# Fitting a nanobody to the surface of LptE

The surface this nanobody covers combines hydrophobic side chains on beta strands, the end of a helix near the target's C-terminus, and several largely polar loops. The target is the LPS-assembly lipoprotein LptE from Candidatus Pelagibacterales. All structures and outcomes here are computed rather than measured, with each change in binding reflecting how a structure prediction model rates that variant's interface.

Target sequence: MKKFLLIFAFILTSCGYQPIYVNKSLNTLEFAKINIDGDREINRKIINSLSFKENEFNDTLNNLLIKSSYEIQETSKNSKGQVQSYRSIITVKLIINNNRETILNKNFLKDFSYANKDNKFELVQYQNDIKNNLINKIIEDIVLFINLQ

Starting nanobody: QVQLVESGGGSVQAGGSLRLSCAASGTTSRPKQMGWFRQAPGKEREGVAALRVIFGSTYYADSVKGRFTVSLDNAKNTVYLQMNSLKPEDTALYYCAAITRGPKPTLDPGDYDYWGQGTQVTVSA

The predicted pose of the binder on its target:
């Protein structure tokens, strides 16, 4: 029944190699390997938003390494030693190489400075919102950069 | 300047396979995109397949989807066109072409700056 249909479809594709991604190539960026390091949320959002895909069938493609970091710095204190301001910072490095050399190494940085909040739960929520906004700004910069490559 | 040299053309019976190669060389800039085009006698040059060099995206004309595969060996600066299930209507002079200024999702010959000499592909019934 359904199993026979699946087997039959597989047999019909045996005449040549046709990767599932051929019809999506205009919007899909393919690499032989994609390695990630650093902040998992940032890396996942970058890969998904930019549609980065592995294509292990073509090992002559370049390799991609994404390195990200997220940091919150205390940037000022009042005379009582209480934090008055913060700076949230996201850094993303894109490294593209082949088996012989690094082809491209590009850094992206976005930050935002803001005042402390009296309510700690409100501060955490505000910091989460800032993180998401900075990720989106980084992705926009990556898109612009990729379109020039 | 970019120099493009095609090879791998020849004669084959319908249903057969050929693999074209295009070696890119030059002193000033790496191509951003490379493509394959073809021109049959009495017809306009048409796009077949293209590929972005750094980021690996591929494009295909509808007439060759599922039969042709474009690929890149970045270490050799060589792009390939694997042509399977060849048909007599695939008979043409096949050209390699390149864009150096920035990639464009295009199979329009007018968008490509550099061209090879062509390699003949003949598919007999």

Residues are numbered sequentially along each chain, not by an antibody scheme. In the starting model, the nanobody's CDR2 loop lays Ile54 and Phe55 on the hydrophobic patch, while its Arg52 hydrogen-bonds to the backbone of target Ile146. Lys32 of CDR1 and Pro103 of CDR3 meet the target's terminal Gln149, and framework residues 72 to 75 lie along the target's loops.

Each candidate makes one or more swaps in the nanobody and is compared with the incumbent, the best design so far.

## 1. Phenylalanine 55 to valine

The predicted effect of changing phenylalanine 55 to valine, in CDR2, is positive. The ring rests on target Leu29, Phe31, Ile96, Ile146 and Gln149. Valine gives up Ile96 and Ile146 but keeps the rest, and its backbone now hydrogen-bonds to that of target Glu30. Elsewhere, nanobody Asn74 gains a bond to the backbone of target Thr60, while nanobody Lys32 loses its packing against target Gln149.

Valine's short, beta-branched side chain suits an extended backbone, which may help the loop pair with the target strand. This candidate becomes the incumbent.

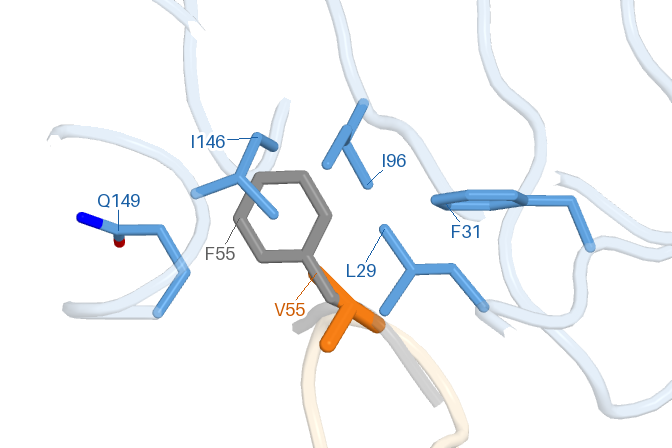
Phenylalanine 55 to valine beside target Leu29, Phe31, Ile96, Ile146 and Gln149, with the old side chain gray, the new one orange and target residues blue. These views use one predicted model apiece and draw its polar contacts as dashes; the text follows the consensus of the predictions, so the two can differ.

## 2. Serine 57 to glutamine

Changing serine 57 to glutamine in CDR2 is computed to be neutral. Serine only grazes target Ser25, Leu26, Thr28 and Leu29. The longer glutamine reaches the backbone of Leu26 with a hydrogen bond and leans on Leu29. Added contacts do not always bring a predicted gain, and the incumbent stays.

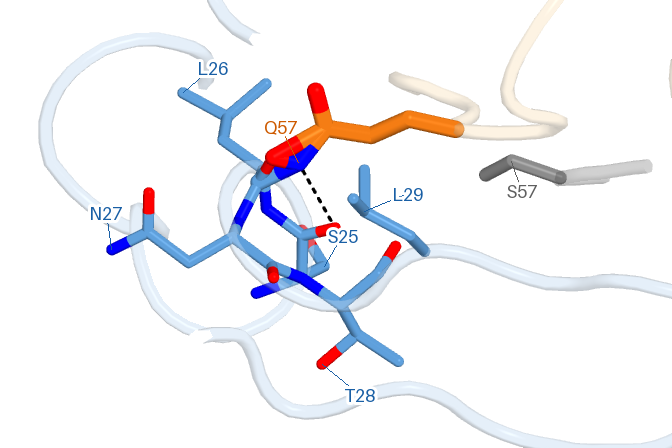
Serine 57 to glutamine, with target residues Ser25 through Leu29.

## 3. Lysine 32 to tryptophan

Lysine 32 to tryptophan, in CDR1, has a strongly negative predicted effect. Lysine hydrogen-bonds to target Gln149, whereas with tryptophan the model cannot place the nanobody reliably. A rigid, bulky ring is probably a poor substitute for a flexible chain whose charged tip can reach a polar partner. Lys32 is kept.

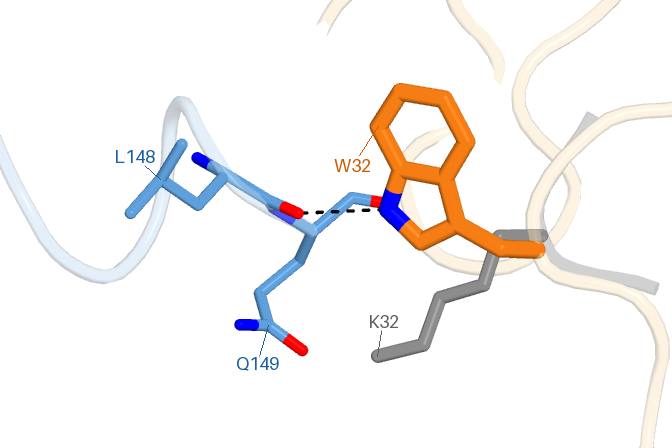
Lysine 32 to tryptophan near target Leu148 and Gln149.

## 4. Isoleucine 99 to leucine

With isoleucine 99 to leucine in CDR3, predicted binding is essentially unchanged. Neither residue makes a consistent contact with the target, so exchanging these similar hydrophobic side chains has little to act on. The incumbent stands.

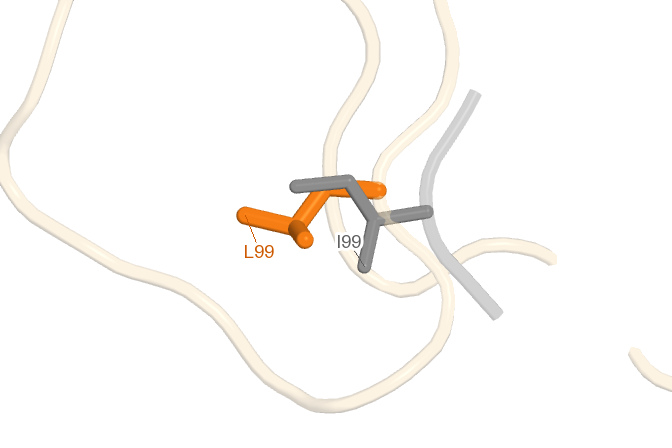
Isoleucine 99 to leucine, with no target residue close enough to draw.

## 5. Arginine 52 to leucine

The CDR2 swap of arginine 52 to leucine is computed to be highly unfavorable. Arginine donates a hydrogen bond to the backbone of target Ile146, and the leucine variant has no dependable binding pose. Free carbonyls at the end of a helix are natural partners for arginine's positive charge. Leucine offers neither charge nor a side-chain donor, which may explain the loss. Arg52 remains.

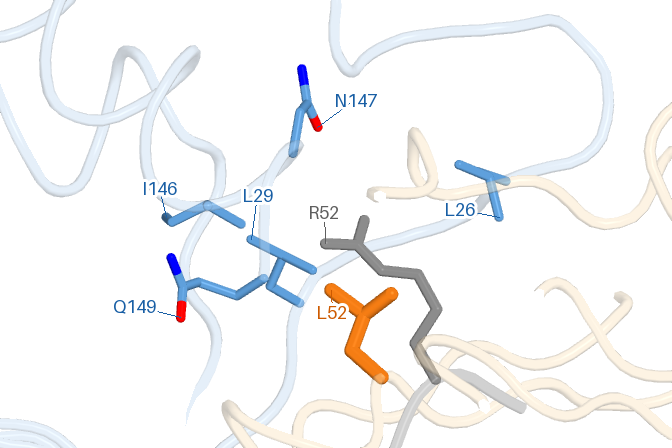
Arginine 52 to leucine among target Leu26, Leu29, Ile146, Asn147 and Gln149.

## 6. Glycine 56 to aspartate

For glycine 56 to aspartate, also in CDR2, the predicted effect is sharply negative. Glycine just brushes target Glu30, and with aspartate the model finds no convincing complex. Any side chain here could crowd the interface or strain the loop, and a negative charge beside Glu30 may add repulsion. The swap is dropped.

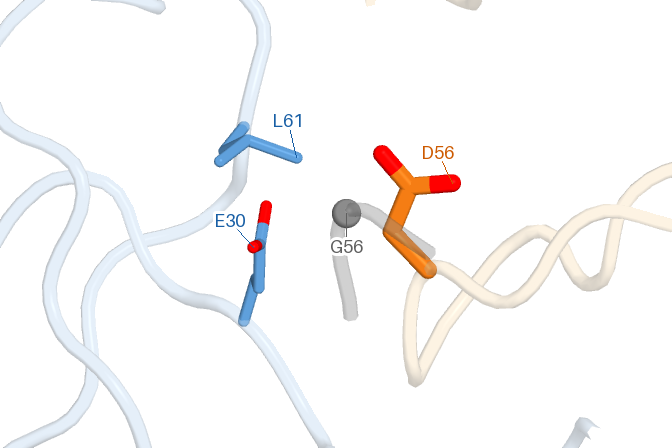
Glycine 56 to aspartate, shown with target Glu30 and Leu61.

## 7. Glycine 56 to arginine

Glycine 56 to arginine is computed to be unfavorable. In place of glycine's light touch on target Glu30, arginine bonds to the backbone of target Thr60 and lies against Leu61, and the nanobody shifts. Its Arg52 gains a bond to the backbone of target Asn147, but its Lys32 loses the bond to Gln149 and its Val55 leaves Phe31.

Since both charges fare worse than glycine, the position probably needs glycine's small size or backbone freedom. The incumbent holds.

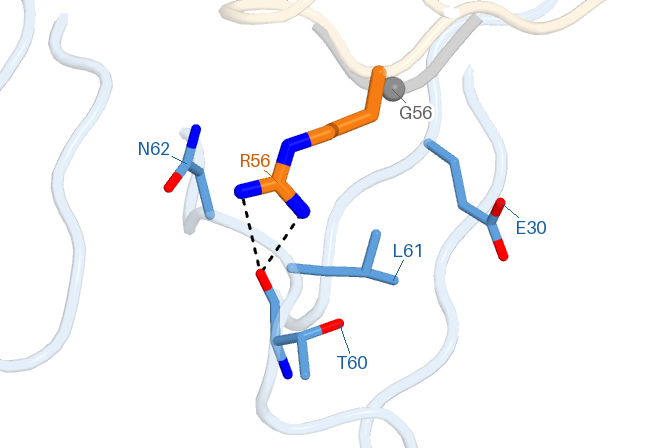
Glycine 56 to arginine near target Glu30, Thr60, Leu61 and Asn62.

## 8. Valine 55 to leucine

A large negative effect is predicted for valine 55 to leucine. Valine sits against target Leu29, Phe31 and Gln149 and pairs its backbone with Glu30, while leucine leaves the binding pose uncertain. Size alone cannot explain this, because the larger phenylalanine is accommodated. Shape may matter more: leucine has neither valine's branch next to the backbone nor phenylalanine's flat face. Val55 stays.

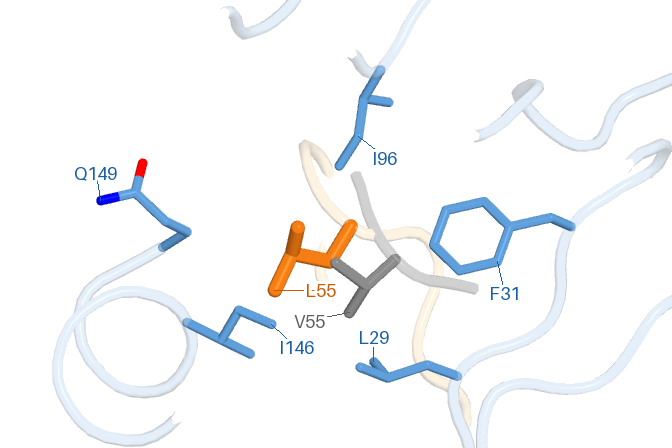
Valine 55 to leucine beside target Leu29, Phe31, Ile96, Ile146 and Gln149.

## 9. Serine 57 to phenylalanine

Serine 57 to phenylalanine has a negative predicted effect. Serine skims the target stretch from Ser25 to Leu29, but with the ring no reliable pose emerges. Since glutamine is tolerated, this spot seems to accept small or flexible polar residues more readily than a rigid aromatic one. The swap is not kept.

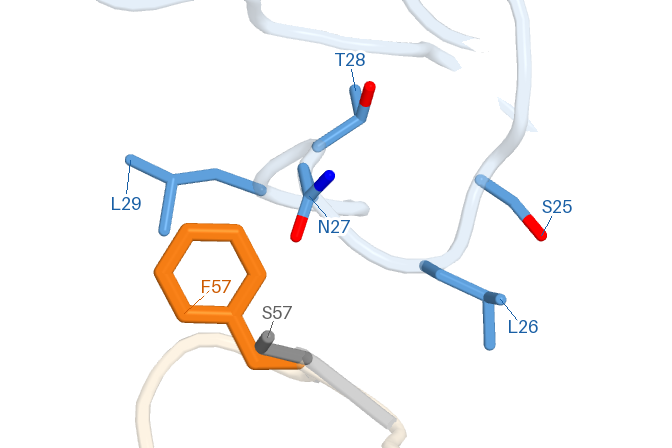
Serine 57 to phenylalanine alongside target residues Ser25 through Leu29.

## 10. Tyrosine 59 to histidine

The computed effect of tyrosine 59 to histidine, in CDR2, is negligible. Tyrosine makes only glancing contact with target Leu26, whereas histidine settles against it. Either ring seems acceptable here, and the incumbent keeps tyrosine.

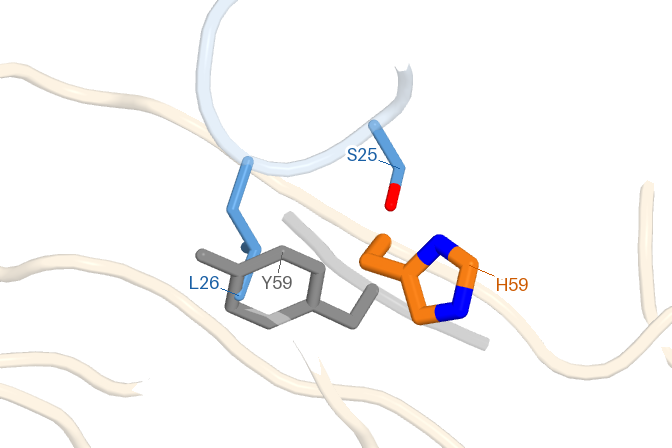
Tyrosine 59 to histidine near target Ser25 and Leu26.

## 11. Swaps at positions 32, 54 and 103

This candidate combines lysine 32 to tryptophan, isoleucine 54 to valine and proline 103 to glycine, and it is computed to be very unfavorable. In the incumbent, Lys32 bonds to target Gln149, and Pro103 rests on target Leu148 and Gln149. Nanobody Ile54 contacts target Ile96, Ile103 and Gln149, with a backbone bond to Asn62.

The variant cannot be placed with confidence. Trp32 does comparable damage alone, so the result says little about the other swaps. None is carried forward from this candidate.

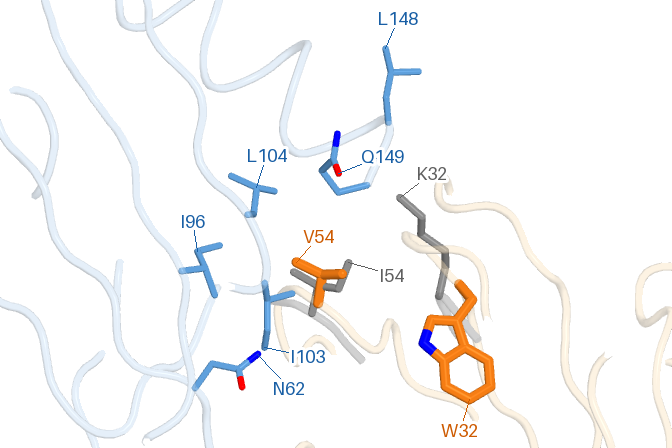
Isoleucine 54 to valine and lysine 32 to tryptophan, with target Asn62, Ile96, Ile103, Leu104, Leu148 and Gln149.

## 12. Arginine 30 to lysine

Arginine 30 to lysine, in CDR1, leaves predicted binding about where it was. Arginine forms a salt bridge with target Glu101, while lysine holds no lasting contact. The bridge therefore appears to contribute little, as is common for ion pairs exposed to water. The incumbent is unchanged.

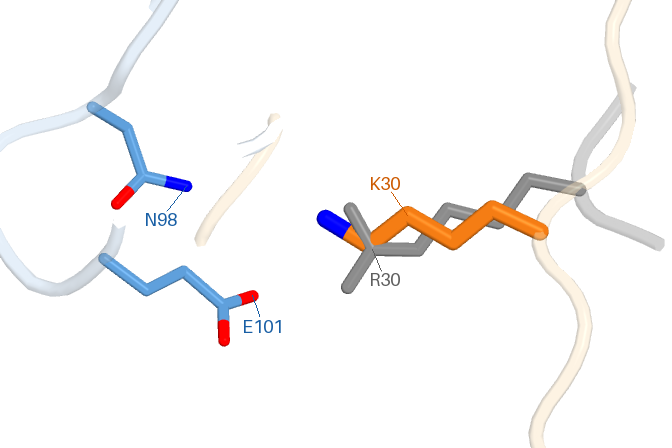
Arginine 30 to lysine near target Asn98 and Glu101.

## 13. Proline 105 to threonine

No appreciable effect is predicted for proline 105 to threonine in CDR3. Proline has no regular partner on the target, and threonine only grazes Leu26. Nanobody Lys32 and Ser57 gain packing against target Gln149 and Leu26, respectively, without a computed benefit. Pro105 remains.

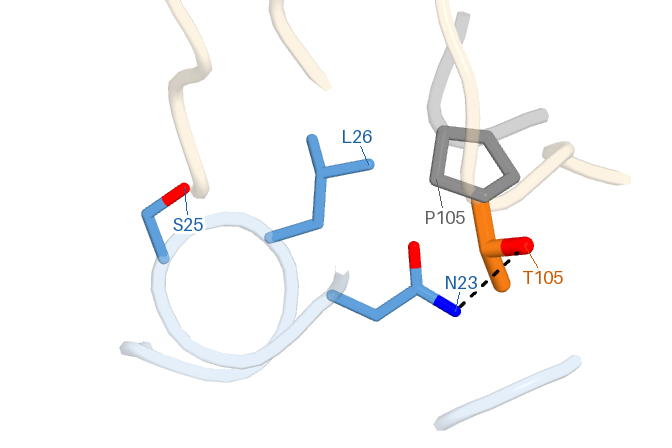
Proline 105 to threonine, shown with target Asn23, Ser25 and Leu26.

## 14. Arginine 52 to serine

When the swap is arginine 52 to serine, the predicted effect is strongly negative. Arginine's bond to the backbone of target Ile146 gives way to a model with no trustworthy pose. Serine can donate a hydrogen bond but is short and uncharged. Together with the leucine result, this suggests that reach and positive charge matter here. The incumbent keeps Arg52.

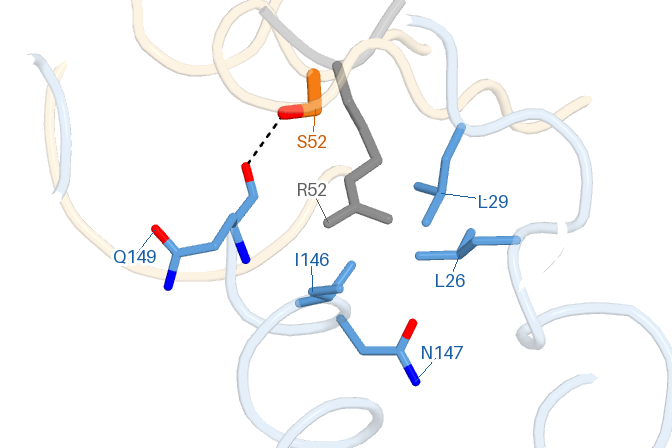
Arginine 52 to serine among target Leu26, Leu29, Ile146, Asn147 and Gln149.

## 15. Swaps at positions 53, 57 and 103

Together, valine 53 to leucine, serine 57 to glutamine and proline 103 to glycine are computed to be favorable. In CDR2, position 53 goes from brushing target Asn62 to bonding with it through the backbone, and Gln57 lies against target Leu29, which serine only skims. In CDR3, Gly103 trades proline's packing on target Leu148 and Gln149 for a backbone-to-backbone bond with Asn147. Nanobody Val55 also gains contact with target Ile146.

Glycine has the backbone NH that proline lacks, and its flexibility may help it meet the helix end. Still, no single swap can take the credit: Gln57 is neutral alone, and the others are never tested singly. All three enter the new incumbent.

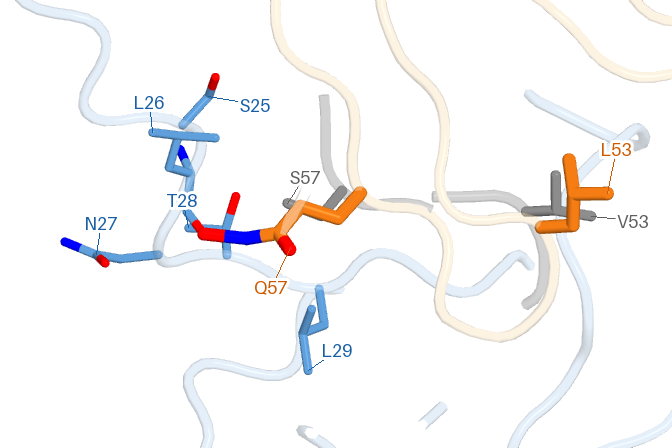
Serine 57 to glutamine and valine 53 to leucine, with target residues Ser25 through Leu29.

## 16. Glutamine 33 to arginine

Glutamine 33 to arginine, in CDR1, has a positive predicted effect. Neither side chain touches the target consistently, although nanobody Gly103 gains a backbone-to-backbone bond with target Gln149. The effect may be indirect, through the positioning of CDR3, but the contacts do not establish a cause. This candidate becomes the incumbent.

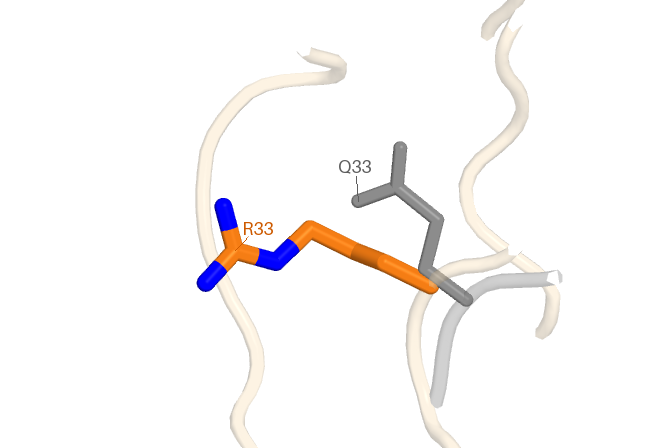
Glutamine 33 to arginine, with no target residue near enough to be shown.

## The best design

Candidate 16 is the best overall, carrying Arg33, Leu53, Val55, Gln57 and Gly103. Its predicted binding is far better than that of the starting nanobody, and its interface is modelled with confidence.

Final nanobody: QVQLVESGGGSVQAGGSLRLSCAASGTTSRPKRMGWFRQAPGKEREGVAALRLIVGQTYYADSVKGRFTVSLDNAKNTVYLQMNSLKPEDTALYYCAAITRGGKPTLDPGDYDYWGQGTQVTVSA

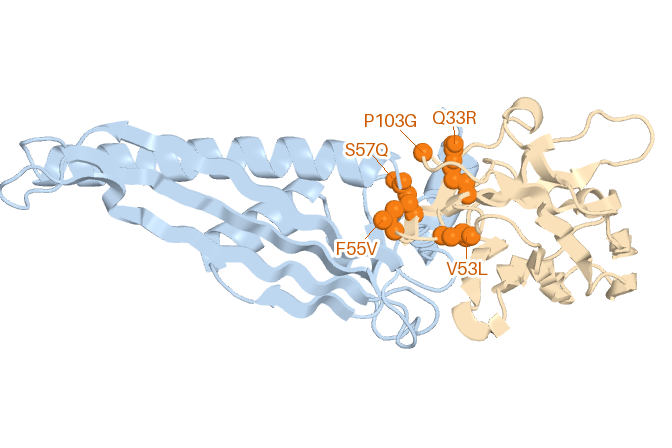
The whole final complex, with the target pale blue, the nanobody pale orange and the side chains that differ from the start as orange spheres.

## What this target wants from a binder

The predictions favor a CDR2 that combines close hydrophobic fit with backbone hydrogen bonds. In the final model, nanobody Ile54 covers target Ile96 and Ile103, and the compact Val55 covers target Leu29, Phe31 and Ile146. The backbones of nanobody Leu53 and Ile54 bond to target Asn62, and Gly56 now supplies the backbone pairing with Glu30.

At the target's C-terminus, they favor long, positively charged donors: nanobody Arg52 for the backbone of Ile146 and Gln149, and Lys32 for Gln149. Nanobody Gly103 adds a backbone bond there, though its separate value is unknown, and Arg33 is favored without a steady contact of its own.

Around this core, nanobody residues 57 to 59 and Lys65 meet the target's Asn23 to Leu29 stretch, while framework Leu72 and Asn74 engage the loops bearing target Thr60, Asn62 and Asn98. Conservative swaps at nanobody positions 30 and 99 make little predicted difference, as do histidine at 59 and threonine at 105. The predictions argue against replacing Arg52 with a shorter uncharged residue, putting a charged side chain at 56, or using tryptophan at 32, leucine at 55 or phenylalanine at 57.